# Antibody Fv variants against a DUF465 protein

The target is a DUF465 domain-containing protein from Erythrobacteraceae.

Target sequence: MRVAAGSPDRPDHPANREGDEHMVTSHVSALHQKHEGLDRRLRDEMNRPSPDSAIIQLLKKQKLRIKEELAHI

Starting Fv, with the heavy chain (HC) and light chain (LC) each numbered sequentially: VH: QVQLQQSGPRLVRPSQTLSLTCAISGDSISNEKYSWSWIRQSPSRGLEWLGRTFYDSSLNNDYAVSVKSRITVNPDTSRNQFTLQLNSVTPEDTALYYCARLVISESYFDIWGQGTLVTVSS VL: QSALTQPASVSGSPGQSITISCTGTSSDIEVYISVSWYQQHPDKAPKVLLYEDSERASGVSSRFSGSKSGNTASLTISGLQAEDQADYHCSSFSTKSRNVFGGGTKLTVL

Predicted starting complex, target first:
Amino acid sequence: MRVAAGSPDRPDHPANREGDEHMVTSHVSALHQKHEGLDRRLRDEMNRPSPDSAIIQLLKKQKLRIKEELAHI
Amino acid sequence: QVQLQQSGPRLVRPSQTLSLTCAISGDSISNEKYSWSWIRQSPSRGLEWLGRTFYDSSLNNDYAVSVKSRITVNPDTSRNQFTLQLNSVTPEDTALYYCARLVISESYFDIWGQGTLVTVSS
Amino acid sequence: QSALTQPASVSGSPGQSITISCTGTSSDIEVYISVSWYQQHPDKAPKVLLYEDSERASGVSSRFSGSKSGNTASLTISGLQAEDQADYHCSSFSTKSRNVFGGGTKLTVL
């Protein structure tokens, strides 16, 4: 999966036109779905009587990586 | 635009029950992304979180230890509102009361009601 | 007694930078426990400035910045303006107590 904004494919890649835009759109959609899943898991953990800070940290790091990938697109 | 509108009596006698209502417009009290809190403010104690209600498979509540024995937060999904009941009040409960929405996953209060100054005196 | 400790007051002149500290126990502030900051003008409800230690809420000026080191979070206001004169509150989601607040800091702009 690749970030296509600002970096068009080289001419020697046959799937660089319509396929590239479709891949970017599918990639963005998958990232949004993953972000929503992480957000739901964070809510679940934070609602627990004794939230686990190590789990929260892991989920927040993963969520940040998704946000950074989306901003790079 | 999401808004929180508070209502309720501003004067309560000692030993009685303080009761306030927070009406939600522009969002649902059952929205799992948010929790719905009561927070009070006094010159001597500053801001003090009292308790919350939130939906996670079912309606749930959490209460601050300092008031746990006296507090109830009641969601009303049909009216899209939630109430604070604080029993057996004393003058120490005199404060400016706020309701507020918390963004659970990011742990911050993004929307606050207008505030209700409640005086407890005989 | 507030769970988080803030200075009672801070002052600065227009154009200067000031920093407000917020210190808690390891149950209240540490690397995994997010801190948020609220501005409150007289007779107004608090308004969120920062969340997750350093993220600015929508519409908040970049003059407001945040950091956290050890058990202390900091709010820095650069380029002080008259409208920055207000009370400032820190908050965290404690692993023991849910939401806790600092005692508040009154900022005076001289």

Every structure and every change in binding described here is a computed prediction, not a measurement.

1. What does LC p.Glu52Leu do in CDR-L2? It is predicted to diminish binding sharply. In the parent sequence, the best design so far, the glutamate only grazes target Lys60, and the mutant cannot be placed reliably on the target. Opposite charges attract even without close contact, so leucine probably gives up a useful pull on that lysine.

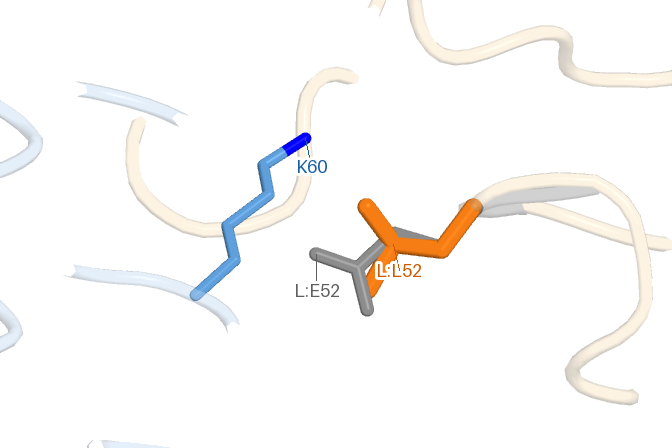
LC p.Glu52Leu overlaid on the parent pose near target Lys60, with the old side chain gray, the new one orange and the target residue blue. In every panel, a dashed line is a polar contact in that particular model; some don't hold up in repeat predictions, and the text doesn't count them.

2. How does HC p.Lys33Trp fare in CDR-H1? The mutant scores below the parent sequence. The lysine rests against target Arg43, while the tryptophan's contacts are uncertain. A rigid, neutral ring may be a poor substitute for a flexible chain with a charged tip.

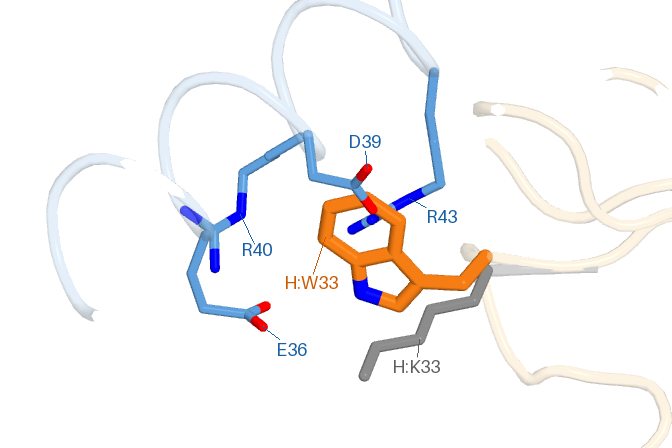
HC p.Lys33Trp overlaid on the parent pose, with target Glu36, Asp39, Arg40 and Arg43.

3. And HC p.Lys33Leu, at the same position? The modelled interaction gets much weaker, and no dependable structure shows whether the contact with target Arg43 survives. Leucine is smaller than tryptophan, so bulk alone cannot explain both results. Both remove a positive charge, which may suit the nearby target Glu36 and Asp39.

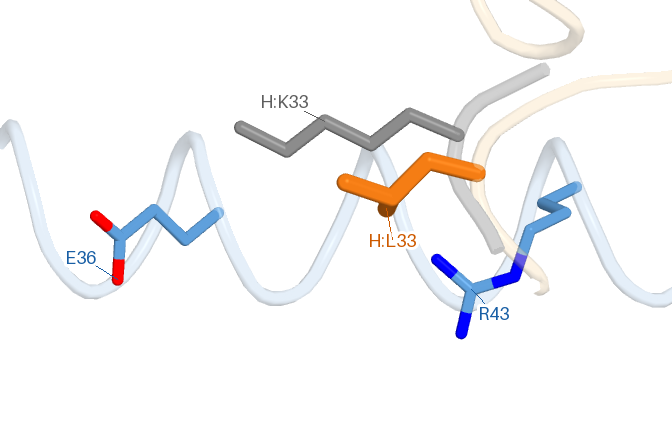
HC p.Lys33Leu with target Glu36 and Arg43.

4. What follows from LC p.Tyr32Leu in CDR-L1? This mutant is predicted to bind far worse. The tyrosine lies against target Ser53 and Gln57 and hydrogen-bonds to the latter. Leucine has neither the broad ring nor the hydroxyl, a plausible reason for the loss, though its own placement is unresolved.

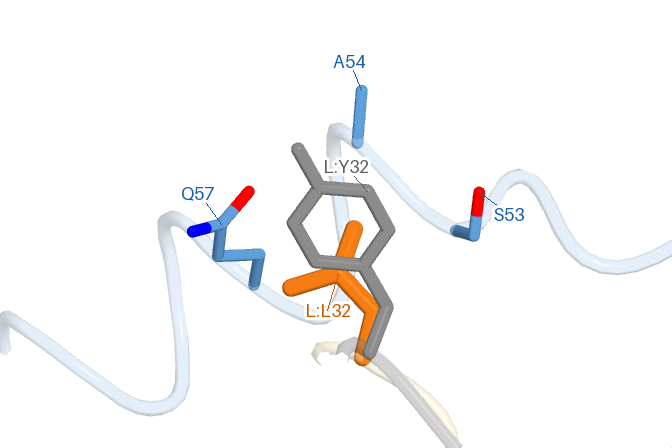
LC p.Tyr32Leu superimposed on the parent pose, with target Ser53, Ala54 and Gln57.

5. What happens with LC p.Phe93Tyr in CDR-L3? It scores far below the parent sequence. The phenylalanine brushes target Met46 and Pro51, both nonpolar, and the mutant has no well-defined bound arrangement. The added hydroxyl may lack room or a hydrogen-bond partner here.

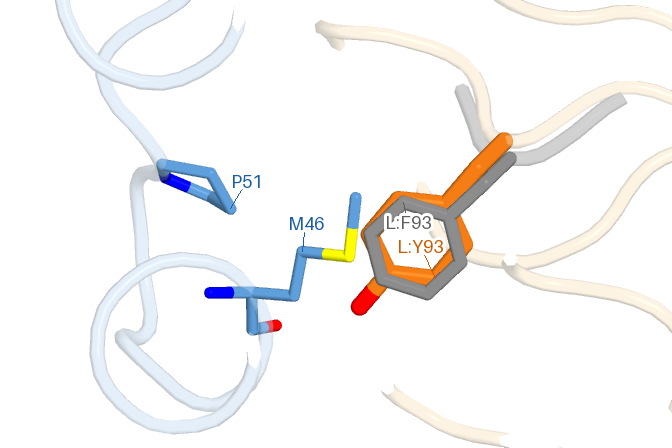
LC p.Phe93Tyr overlaid on the parent pose beside target Met46 and Pro51.

6. Where does LC p.Arg98Leu, in the same loop, leave the design? The modelled interaction becomes far weaker. The arginine hydrogen-bonds to the backbone of target Met46 and Arg48, where a helix gives way to a loop. Exposed carbonyls in such places suit a long, positive donor. The mutant's position is uncertain, but a leucine side chain cannot make these bonds.

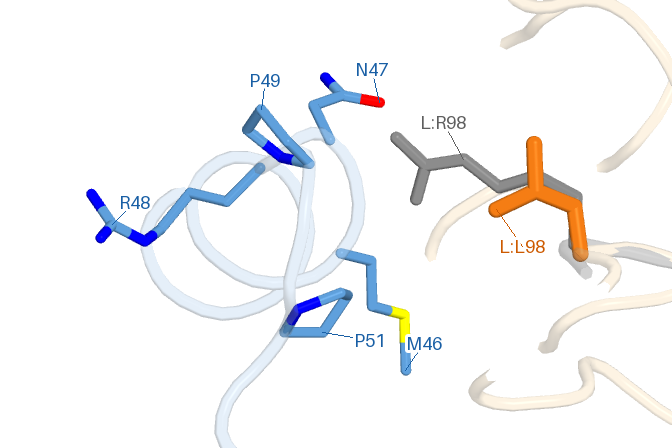
LC p.Arg98Leu laid over the parent pose, with target Met46, Asn47, Arg48, Pro49 and Pro51.

7. What of HC p.Ile104Leu in CDR-H3? It is predicted to diminish binding greatly. The isoleucine nestles against target Arg43 and Met46, whereas the mutant yields no trustworthy complex. The two side chains are isomers, so the position of the branch probably matters, either for the fit or for the loop's shape.

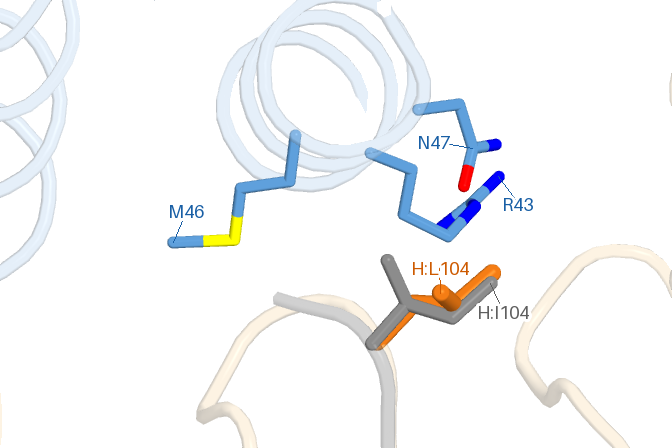
HC p.Ile104Leu overlaid on the parent pose, with target Arg43, Met46 and Asn47.

8. How does the design respond to HC p.Asn60Arg in CDR-H2? It is predicted to bind far better, and this mutant replaces the starting Fv as the parent sequence. Neither side chain keeps a steady contact with the target. Elsewhere, LC Glu55 gains a salt bridge to target Lys67, and LC Tyr32 stops packing against target Ser53. The effect appears indirect, and the contacts do not show how it arises.

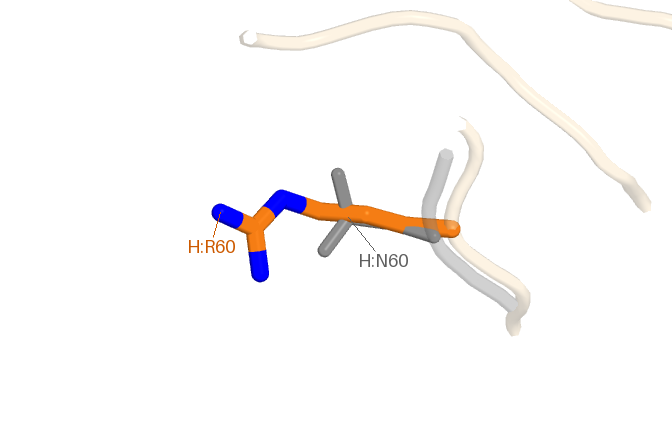
HC p.Asn60Arg, with no target residue close enough to draw.

9. What does HC p.Phe54Thr do in that same loop? The mutant scores far below the new parent sequence. The phenylalanine leans on target Asn47, offering a flat surface to that residue. A short threonine probably cannot cover the same area, although no reliable model of the mutant complex confirms this.

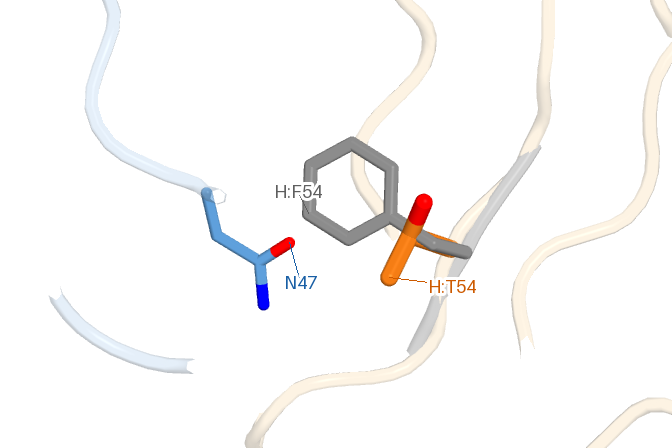
HC p.Phe54Thr superimposed on the parent pose beside target Asn47.

10. What comes of HC p.Ser107Ala in CDR-H3? Predicted binding is essentially unchanged, and the mutation is not kept. Either residue just skims target Met46, suggesting that the hydroxyl is dispensable. LC Glu30 gains a hydrogen bond to target Ser53, LC Tyr32 packs there again, and LC Arg98 adds a bond to the backbone of target Asn47. These gains may be offset as LC Glu55 loses its bridge to target Lys67 and LC Phe93 its packing against target Pro51.

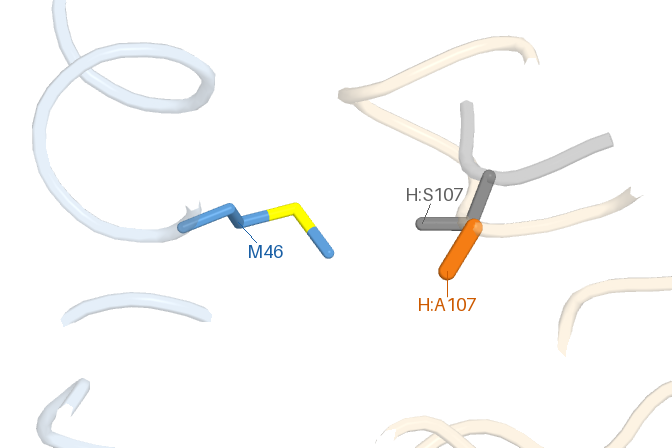
HC p.Ser107Ala beside target Met46.

11. And HC p.Ser105Asp, two residues away? The modelled interaction gets much weaker. The serine hydrogen-bonds to target Asp39, so the mutation would set one carboxylate against another in place of a donor. Repulsion is the likely cause, though the mutant's contacts cannot be assigned.

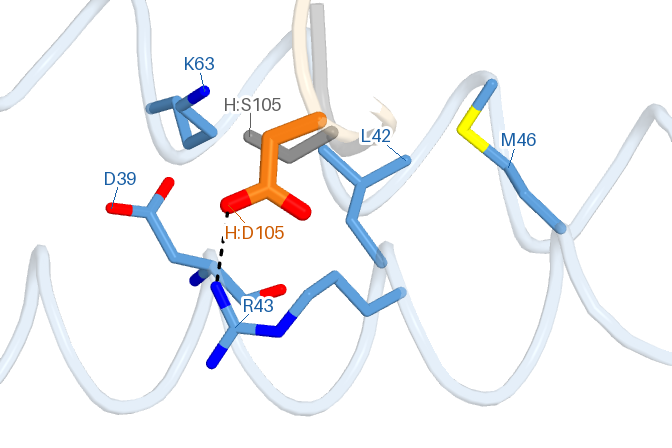
HC p.Ser105Asp with target Asp39, Leu42, Arg43, Met46 and Lys63.

12. How does HC p.Ile104Leu fare now that the parent sequence carries HC Arg60? It is again predicted to bind far worse, with no settled placement on the target. The same result in two backgrounds supports a preference for isoleucine's shape beside target Arg43 and Met46.

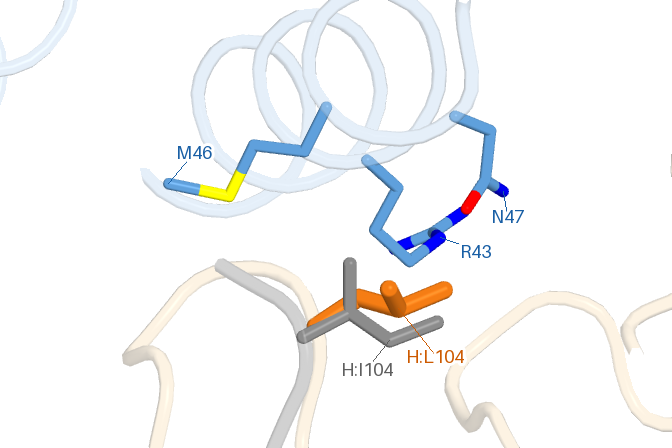
HC p.Ile104Leu with target Arg43, Met46 and Asn47.

13. What is the effect of LC p.Glu55Tyr in CDR-L2? It is predicted to diminish binding severely. The glutamate makes the salt bridge to target Lys67 that appears with HC Arg60. Where the tyrosine would sit is unclear, but it is uncharged and bulkier, and losing the ion pair probably contributes.

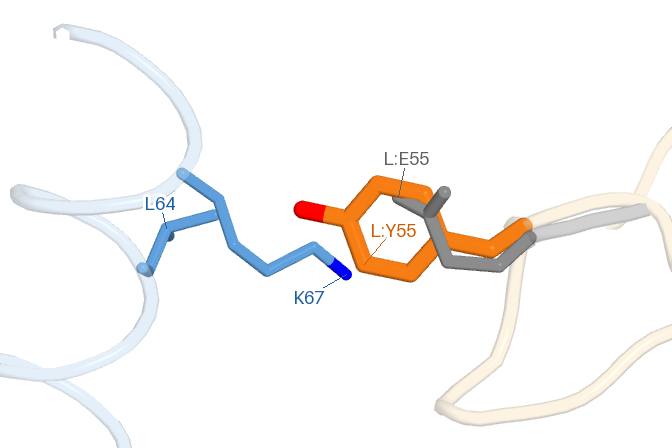
LC p.Glu55Tyr laid over the parent pose, with target Leu64 and Lys67.

14. What does HC p.Lys33Asp bring to CDR-H1? The mutant scores far below the parent sequence. By now the lysine makes only glancing contact with target Arg43, whereas the aspartate forms a salt bridge with it. However, the neighbouring HC Glu32 comes to pack against target Arg43 and loses its own bridge to target Arg40. One ion pair is thus traded for another. All three replacements tried here remove the positive charge, which may be their shared cost.

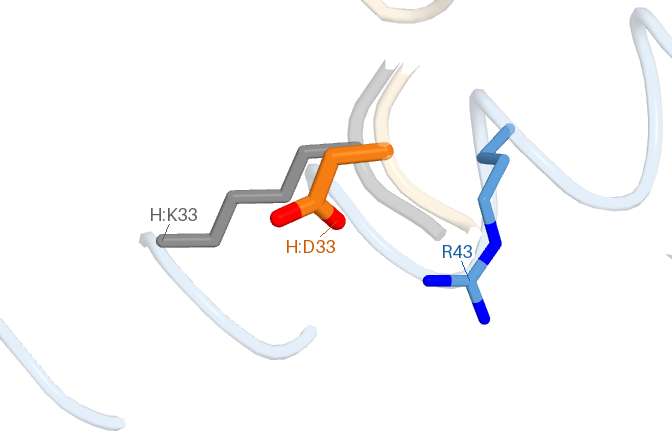
HC p.Lys33Asp beside target Arg43.

15. How does LC p.Thr95Ile play out in CDR-L3? The modelled interaction gets weaker. Both residues touch target Ser53 only lightly, but the mutant loses the bridge between LC Glu55 and target Lys67. That bridge also disappears in mutant 10 at no net cost, so the contacts do not fully explain the drop.

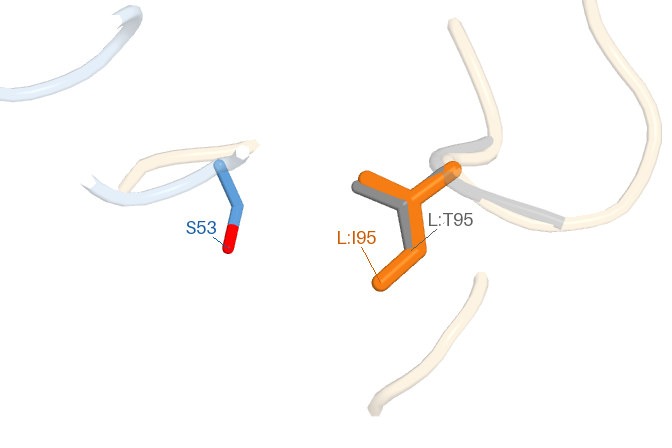
LC p.Thr95Ile beside target Ser53.

16. What happens with LC p.Ile29Gly in CDR-L1? It is predicted to boost binding, and the mutation is kept. Neither residue holds a contact with the target, but LC Ile33 now settles against target Ser53 and Ile56, and HC Ser105 gains a backbone hydrogen bond with target Lys60. Glycine's flexibility and lack of a side chain may let the loop present its other residues more favorably.

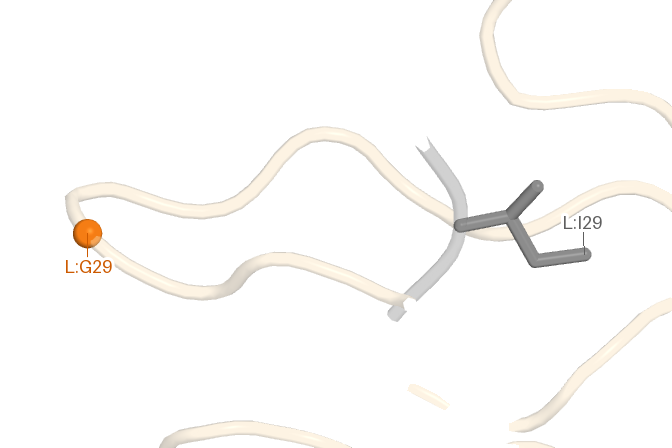
LC p.Ile29Gly with the earlier binder laid onto the new pose and no target residue close enough to draw.

The best design overall carries HC p.Asn60Arg and LC p.Ile29Gly. It is predicted to bind far better than the starting Fv, and its interface is modelled with confidence.

Final sequence: VH: QVQLQQSGPRLVRPSQTLSLTCAISGDSISNEKYSWSWIRQSPSRGLEWLGRTFYDSSLRNDYAVSVKSRITVNPDTSRNQFTLQLNSVTPEDTALYYCARLVISESYFDIWGQGTLVTVSS VL: QSALTQPASVSGSPGQSITISCTGTSSDGEVYISVSWYQQHPDKAPKVLLYEDSERASGVSSRFSGSKSGNTASLTISGLQAEDQADYHCSSFSTKSRNVFGGGTKLTVL

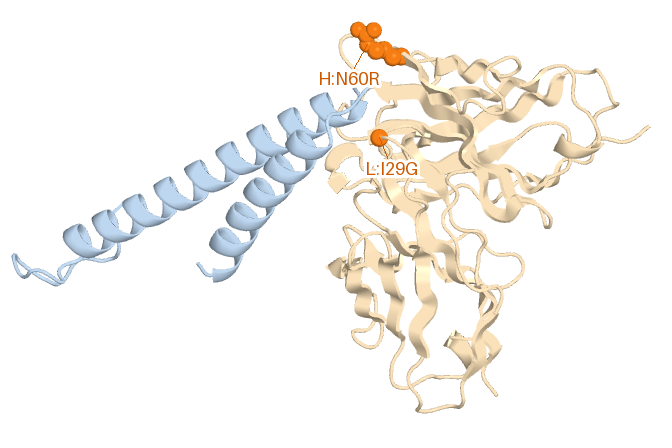
The final complex, with the target pale blue, the binder pale orange and the changes HC p.Asn60Arg and LC p.Ile29Gly as orange spheres.

So what does this target want from a binder? The predictions favor acidic partners for its basic helical residues: HC Glu32 for target Arg40, LC Glu52 for target Lys60, HC Glu106 for target Lys63 and LC Glu55 for target Lys67. They also favor a small hydroxyl at HC Ser105, bonding to target Asp39 and Lys63, and a long donor at LC Arg98, reaching the backbone of target Met46, Asn47 and Arg48.

For packing, they favor particular shapes: branched HC Ile104 against target Arg43, aromatic HC Phe54 against target Asn47, and the unsubstituted ring of LC Phe93 against target Met46 and Pro51. LC Val31, Ile33 and Thr95 gather around target Ser53. Away from direct contact, HC Arg60 and LC Gly29 are preferred, apparently for their influence on other residues.

The predictions argue against replacing the light chain's charged contacts with bulky neutral residues, putting an acid opposite target Asp39, or assuming that a conservative swap is harmless. They also favor keeping HC Lys33 and LC Tyr32, although neither is among the final design's main contacts. A new salt bridge is best judged by what happens to the rest of the interface when it forms.